A glutamate at the end of a helix marks one edge of the site considered here, on the putative Se/S carrier protein-like domain-containing protein of Denitrobacterium detoxificans. Alanines, serines and further glutamates line that helix, and a neighboring helix end and loop complete the surface. The binder is a nanobody of 120 residues. Every structure and every effect on binding described below is predicted by computation rather than measured.

The target sequence, possibly one domain of the protein, is: MRLFSGKTETALVVAFDSTASAFAFSDAAGPAGIEGRLVPTPRSLSAGCGMAWRGAPASRESVESLLAAEGIDDARIALLQLK

The starting nanobody is: EVQLVESGGGLVQAGGSLRLSCAASGFTLSNSPGTWYRQAPGKEREWVAAIKPDGTTNYADSVKGRFTISRDNSKNTVYLQMNSLKPEDTAVYYCNVLVFRRGGPPDLYWGQGTQVTVSS

Predicted complex (target, then binder):
């Protein structure tokens, strides 16, 4: 039986300076089969537009490749312990 | 079997040109973005250029105006034309292709790399 509820997991987080970049990435990620979702930027990262994308750590290389393909140059990638 | 094979690397003097090729086999490249990266000795791998299926291209600032990425879907190949080469361009160049799938994560394929050496 668990005595606490403070579990965290490692998540891949992409923070953006602009809302346009955040939506452009999210719109490309779905058709590419990269699972994730837009979330409020975690407090441990500098807030650009206040919007970030969260996904699985295993997706890091695919995410980097997609960011490059989309020409998104205002993104910061981090692995964070969240929840 | 899926493969990406880079070719076209070599030794060239500063100011020279090389054309790299990334030939895909075992899958069709036409709906996939293609990307070039490079890694110099003792440095982290850095992004160089990308091309989308629709032909849109993007370049790192360090190569813009000197390098041109292109694709030939009939040959299932992505190219990197490198002009006005500098000693700082010396690296192993890797191509990478993101292959979209229905109902799952994309496949990401890497080539083995091709050496480019620019002598001063």
């Amino acid at each position: 039986m668990r005595l606490f509820s403070g579990k965290t997991e490692t998540a891949l987080v992409v923070a953006f300076d602009s809302t346009a970049s955040a939506f452009a990435f999210s719109d490309a990620a779905g058709p590419a089969g990269i699972e994730g979702r837009l979330v409020p930027t975690p407090r441990s990262l500098s807030a650009g537009c206040g919007m970030a994308w969260r996904g699985a750590p295993a997706s890091r290389e695919s995410v980097e490749s997609l960011l490059a393909a989309e020409g998104i140059d205002d993104a910061r990638i981090a692995l964070l312990q969240l929840k | 079997e899926v493969q990406l094979v880079e070719s076209g690397g070599g030794l060239v003097q500063a100011g020279g040109s090389l054309r790299l090729s990334c030939a895909a086999s075992g899958f069709t490249l036409s709906n996939s973005p293609g990307t070039w990266y490079r890694q110099a000795p003792g440095k982290e791998r850095e992004w160089v250029a990308a091309i989308k299926p629709d032909g849109t291209t993007n370049y790192a600032d360090s190569v813009k105006g000197r390098f041109t990425i292109s694709r030939d879907n009939s040959k299932n190949t992505v190219y990197l034309q490198m002009n006005s080469l500098k000693p700082e361009d010396t690296a192993v160049y890797y191509c990478n292709v993101l292959v979209f799938r229905r109902g799952g994560p994309p496949d990401l394929y890497w080539g083995q790399g091709t050496q480019v050496t620019v002598s001063s």

Numbering runs sequentially along each chain and follows no antibody scheme. In the starting model, that glutamate, target E70, forms a salt bridge with binder K52. Binder P33, W47, A50 and N58 gather around target A68, A69 and G71. From CDR3, N96, L98 and L108 follow the helix back to target E61, while F100 and P106 cover target A32, G33 and I34. Each step makes one mutation in the baseline, meaning the best design so far.

The first step is P33H, in CDR1, and the bottom line is improved predicted binding. Proline and histidine both rest against target A69, and binder L98 loses its contact with target L66, so the contacts do not explain the gain. One possibility is that removing proline frees the loop backbone to sit more comfortably. H33 enters the baseline.

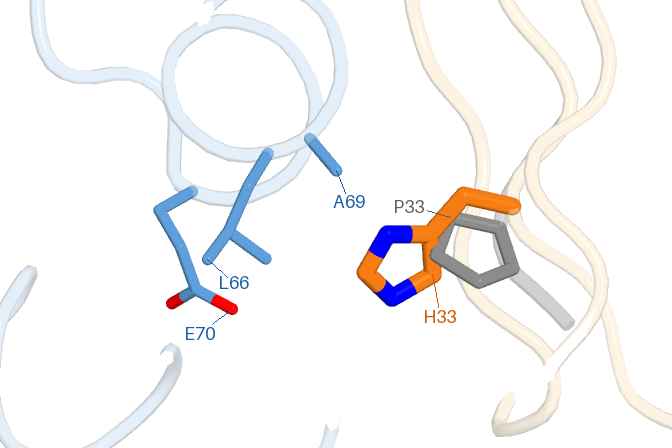
P33H beside target L66, A69 and E70, with the old side chain in gray, the new one in orange and target residues in blue. Each close-up shows one of several predicted models, with close polar atoms joined by dashes; the discussion ignores those that don't recur across predictions.

For L108T, in CDR3, the computed effect on binding is unfavorable. Leucine lies against target E61, whereas threonine cannot be placed with confidence. A glutamate has a nonpolar stem beneath its charge, and the shorter, more polar threonine is probably less able to cover it. The baseline keeps L108.

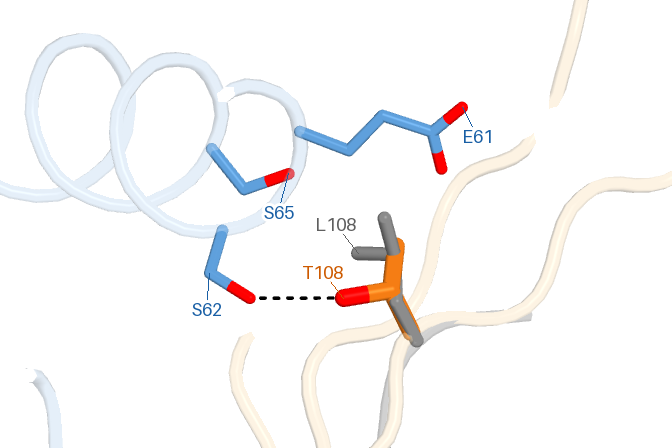
L108T with target E61, S62 and S65.

After T35V, in CDR1, the modelled interface is plausibly more stable. Threonine only grazes target S65 and A68, while valine settles against A68. The two side chains have nearly the same shape, but valine carries a methyl group in place of the hydroxyl, which likely makes a better neighbor for the methyl of alanine. V35 is carried forward.

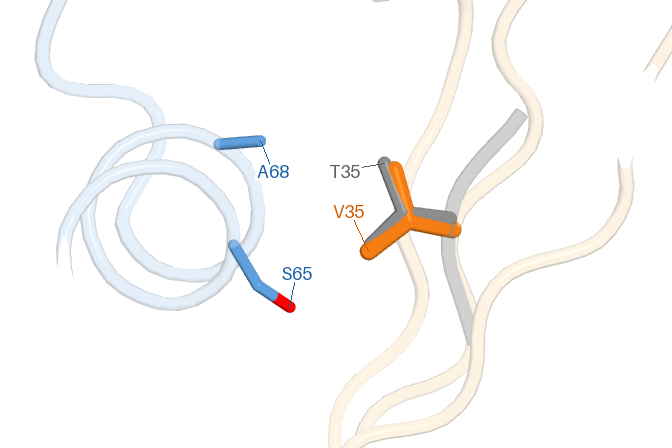
T35V with target S65 and A68.

In a word, the prediction for V35Q is worse. Glutamine gives up the contact with target A68 and lies against S65, hydrogen bonding to both its backbone and its side chain. A close approach of like charges, binder D61 and target D73, also disappears. These apparent gains may fail to repay the cost of burying a long, flexible polar group where valine fits. V35 stays.

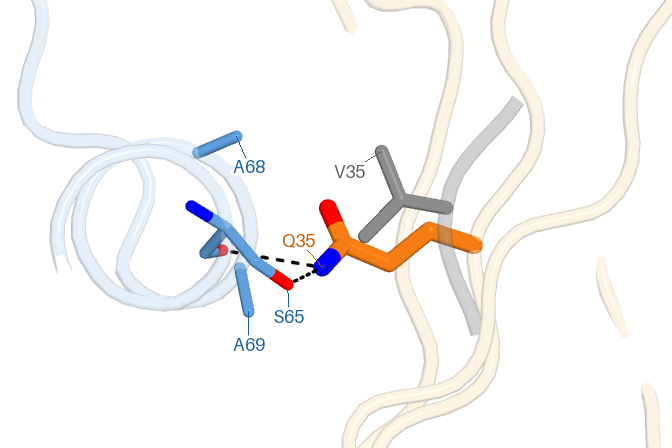
V35Q with target S65, A68 and A69.

Next to the baseline, the K52Y variant is predicted to bind far worse. This CDR2 lysine lays its chain on target A69 and pairs its positive charge with target E70, whereas tyrosine has no reliable placement. A neutral ring cannot replace the salt bridge and may also be too bulky for the space. The lysine is retained.

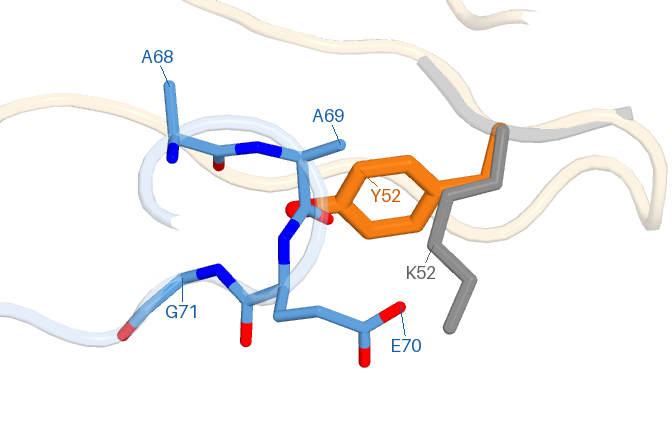
K52Y, laid onto the earlier design's pose, with target A68, A69, E70 and G71.

The next mutation evaluated, L108P, hurts predicted binding severely. The leucine's contact with target E61 gives way to a proline whose position is uncertain. Like threonine, proline lacks the reach of leucine, and it also restricts the backbone and removes an amide hydrogen, which could account for the larger loss. L108 again remains.

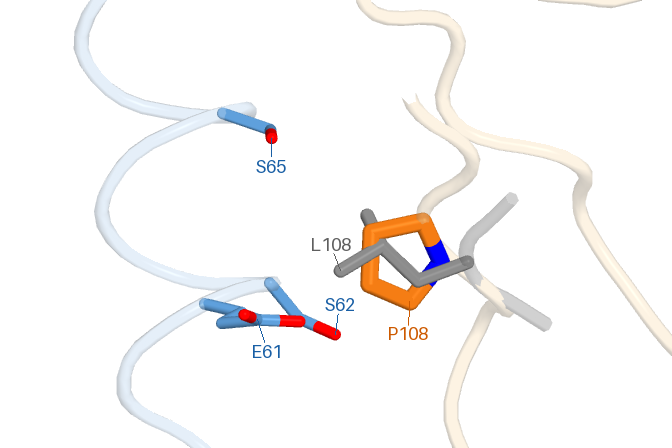
L108P with target E61, S62 and S65.

The upshot of P53T, in CDR2, is improved binding in the model. Neither residue keeps a steady hold on the target, but elsewhere binder L98 regains target L66 and binder L108 comes to rest on target S62. The benefit therefore seems indirect, perhaps a small change in how the nanobody sits once the proline beside K52 is gone. T53 joins the baseline.

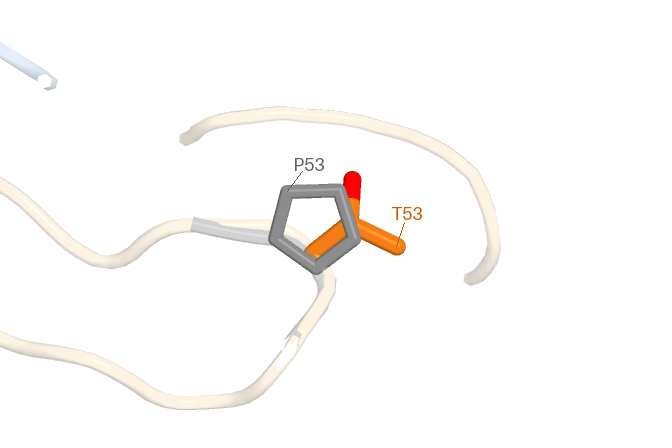
P53T, with no target residue near enough to be drawn.

The predicted effect of N58R, also in CDR2, is strongly unfavorable. Asparagine hydrogen bonds to the backbone of target A69 and touches G71. Arginine bonds instead to the backbone of target E70 and lies along E70 and G71, while binder L108 loses target S62. Although a positive charge might seem suited to this acidic surface, the short amide appears to match the end of the helix much better. N58 is kept.

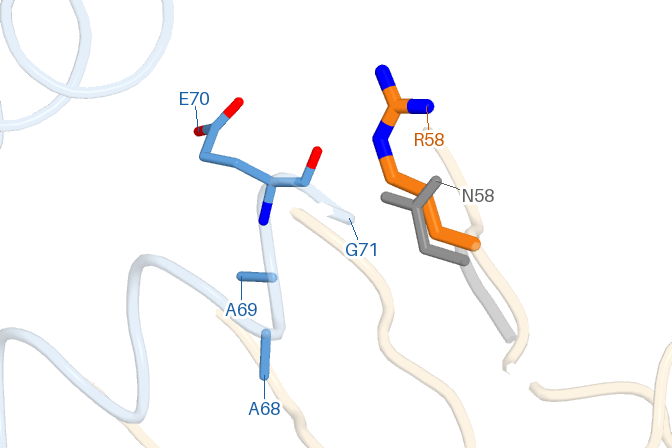
N58R with target A68, A69, E70 and G71.

With G34A, in CDR1, the computed interface is plausibly more stable. Neither glycine nor alanine makes a lasting contact with the target, and the other contacts are unchanged, so they offer no explanation. Alanine allows fewer backbone conformations and may steady the segment between binder H33 and V35. The baseline takes A34.

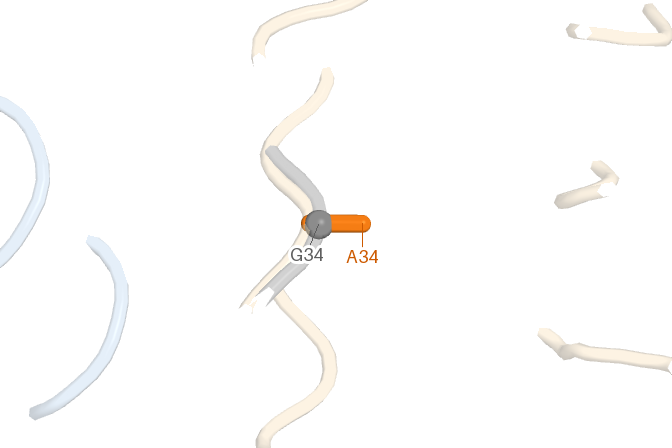
G34A, with no target residue close enough to show.

K52Y is tried again on this newer baseline, and the prediction is, in short, much worse. Lysine here touches both target A69 and E70 and keeps its salt bridge to the latter, while tyrosine once more finds no well-defined position. The intervening mutations at binder positions 53 and 34 evidently do not make the ring acceptable, and K52 stays.

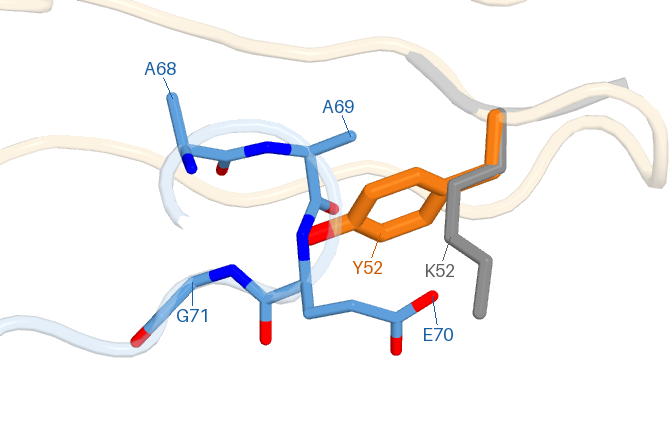
K52Y, superimposed on the earlier design's pose, with target A68, A69, E70 and G71.

Compared with the baseline, the V99R variant is expected to bind better. This CDR3 position has no steady target contact before or after. Around it, binder V35 gains contact with target S65, A50 with target A68 and P106 with target G33, while W47 loses target G71 and L108 loses target S62. Arginine may shift the loop or add long-range attraction to the acidic site, though the contacts establish neither. R99 is carried forward.

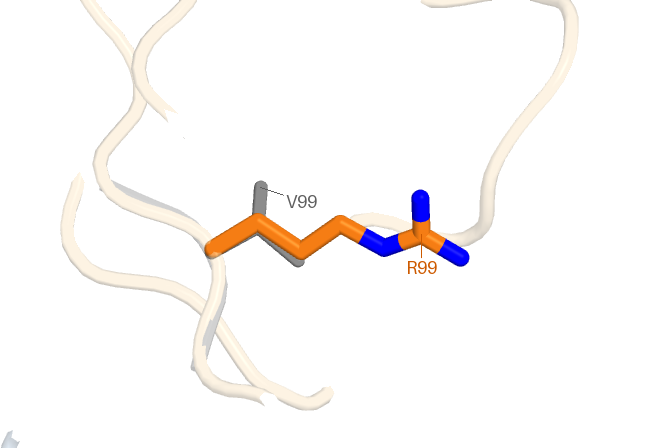
V99R, with no target residue within drawing distance.

On evaluation, F100W, in CDR3, greatly hurts modelled binding. Tryptophan keeps the phenylalanine's contact with target A32 and adds a hydrogen bond to the backbone of target P31. Elsewhere, binder Y37 trades its hydrogen bond to target S65 for one to the backbone of E64, V35 and A50 lose target S65 and A68 respectively, and L108 regains target S62. The larger ring may win its local bond by disturbing the fit along the helix. F100 remains.

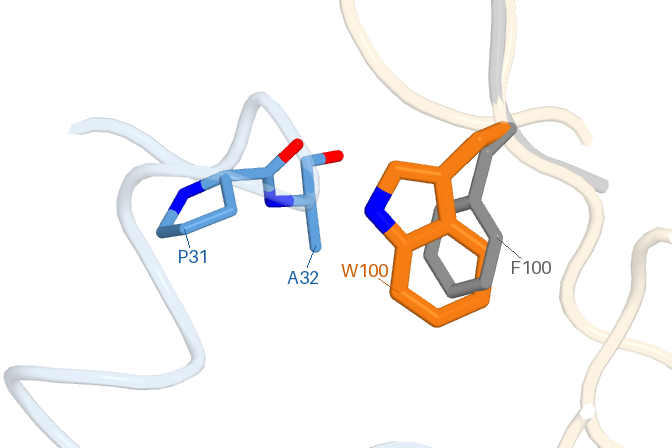
F100W with target P31 and A32.

The net result of F100Y is that predicted binding is essentially unaffected. Tyrosine touches target P31 as well as A32, and binder H33 now meets target S65, hydrogen bonding to its backbone and side chain. Against this, binder V35 and Y37 lose their contacts with S65, and A50 loses target A68. Tryptophan incurs those same losses, so the smaller ring or the new H33 bonds may be what spares tyrosine. The baseline keeps phenylalanine.

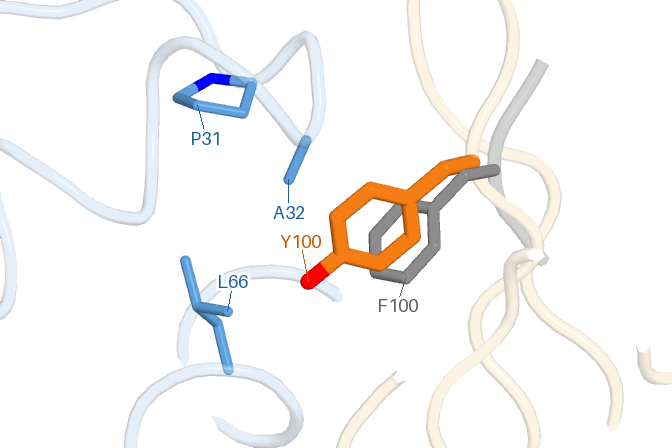
F100Y with target P31, A32 and L66.

G104V, further along CDR3, has an unfavorable effect on computed binding. Glycine brushes target A32 and G33, and valine brushes only G33. Binder W47 gains target G71, but the contacts of V35 and Y37 with target S65, and of A50 with target A68, are lost. With so little direct contact involved, a plausible cause is that valine, which branches next to the backbone, alters the shape of the loop. G104 is retained.

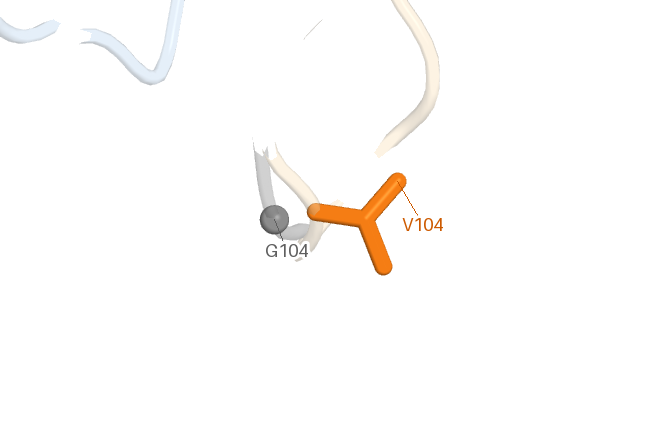
G104V, with no target residue near enough to be drawn.

After A50M, in CDR2, the predicted interface is plausibly far less stable. Alanine fits against target A68 and A69, whereas the model cannot settle on a position for methionine. Small side chains facing one another let two proteins approach closely, and there is probably no room for a long one, however hydrophobic. A50 stays.

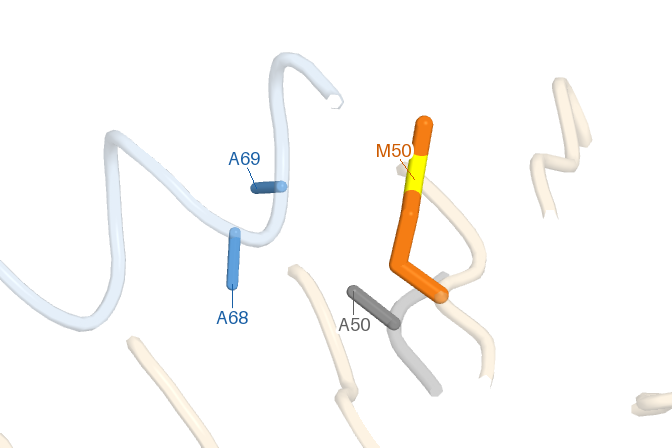
A50M with target A68 and A69.

Summed up in a word, the prediction for H33L is neutral. Leucine preserves the histidine's contact with target A69 and adds one with S65, while binder L108 gains target S62 and L98 loses target L66. That such different side chains fare alike supports the idea that the earlier gain here comes from removing proline. H33 remains in the baseline.

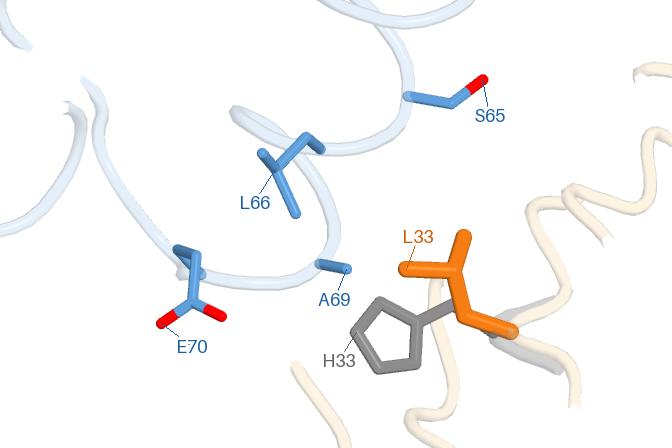
H33L with target S65, L66, A69 and E70.

Set against the baseline, the G104H variant is predicted to bind about equally well. Histidine, like glycine, only skims target A32 and G33, and no other contact changes. Size alone is thus unlikely to explain the result with valine, and branching near the backbone remains the more plausible cause. The mutation is not adopted.

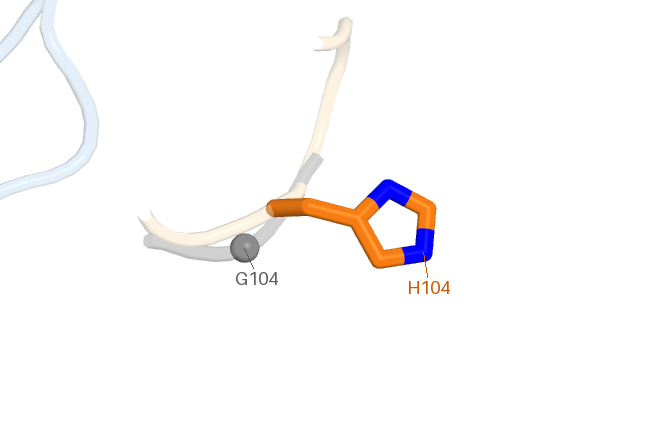
G104H, with no target residue close enough to show.

The best design overall combines P33H, G34A, T35V, P53T and V99R. It is predicted to bind far better than the starting nanobody, and its interface is modelled with confidence.

Its sequence is: EVQLVESGGGLVQAGGSLRLSCAASGFTLSNSHAVWYRQAPGKEREWVAAIKTDGTTNYADSVKGRFTISRDNSKNTVYLQMNSLKPEDTAVYYCNVLRFRRGGPPDLYWGQGTQVTVSS

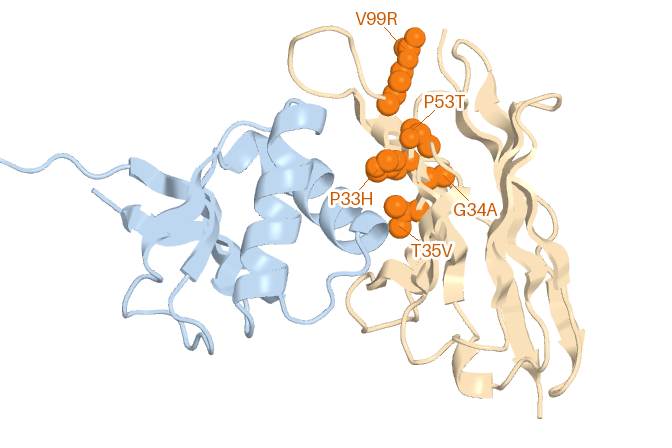
The final complex, with the target in pale blue, the binder in pale orange and the side chains that differ from the start as orange spheres.

For this target, the predictions favor a close, largely nonpolar fit over A68 and A69, supplied by binder H33, V35, W47 and A50. Position 50 does best small, and position 35 compact and nonpolar. At the end of the helix, the models prefer lysine at binder position 52, paired with target E70, and a short amide at 58, bonded to the backbone of target A69. Further along, binder Y37 and N96 hydrogen bond to target S65, R45 forms a salt bridge with target E64, L98 covers target S62 and L66, and W110 hydrogen bonds to target E61, although none of these positions is varied. Also untested is binder D61, which remains near the like charge of target D73.

In CDR3, the predictions favor leucine at 108 against target E61, and phenylalanine or tyrosine at 100 against target A32, with P106 covering the adjoining target loop. They also reward changes that add no direct contact of their own: replacing the binder's prolines at 33 and 53, and placing alanine at 34 and arginine at 99. They argue against methionine at 50, tyrosine at 52, threonine or proline at 108, and valine at 104. Nor do they favor reaching for a new hydrogen bond with a larger side chain at 35, 58 or 100, where preserving the close fit along the helix appears to matter more.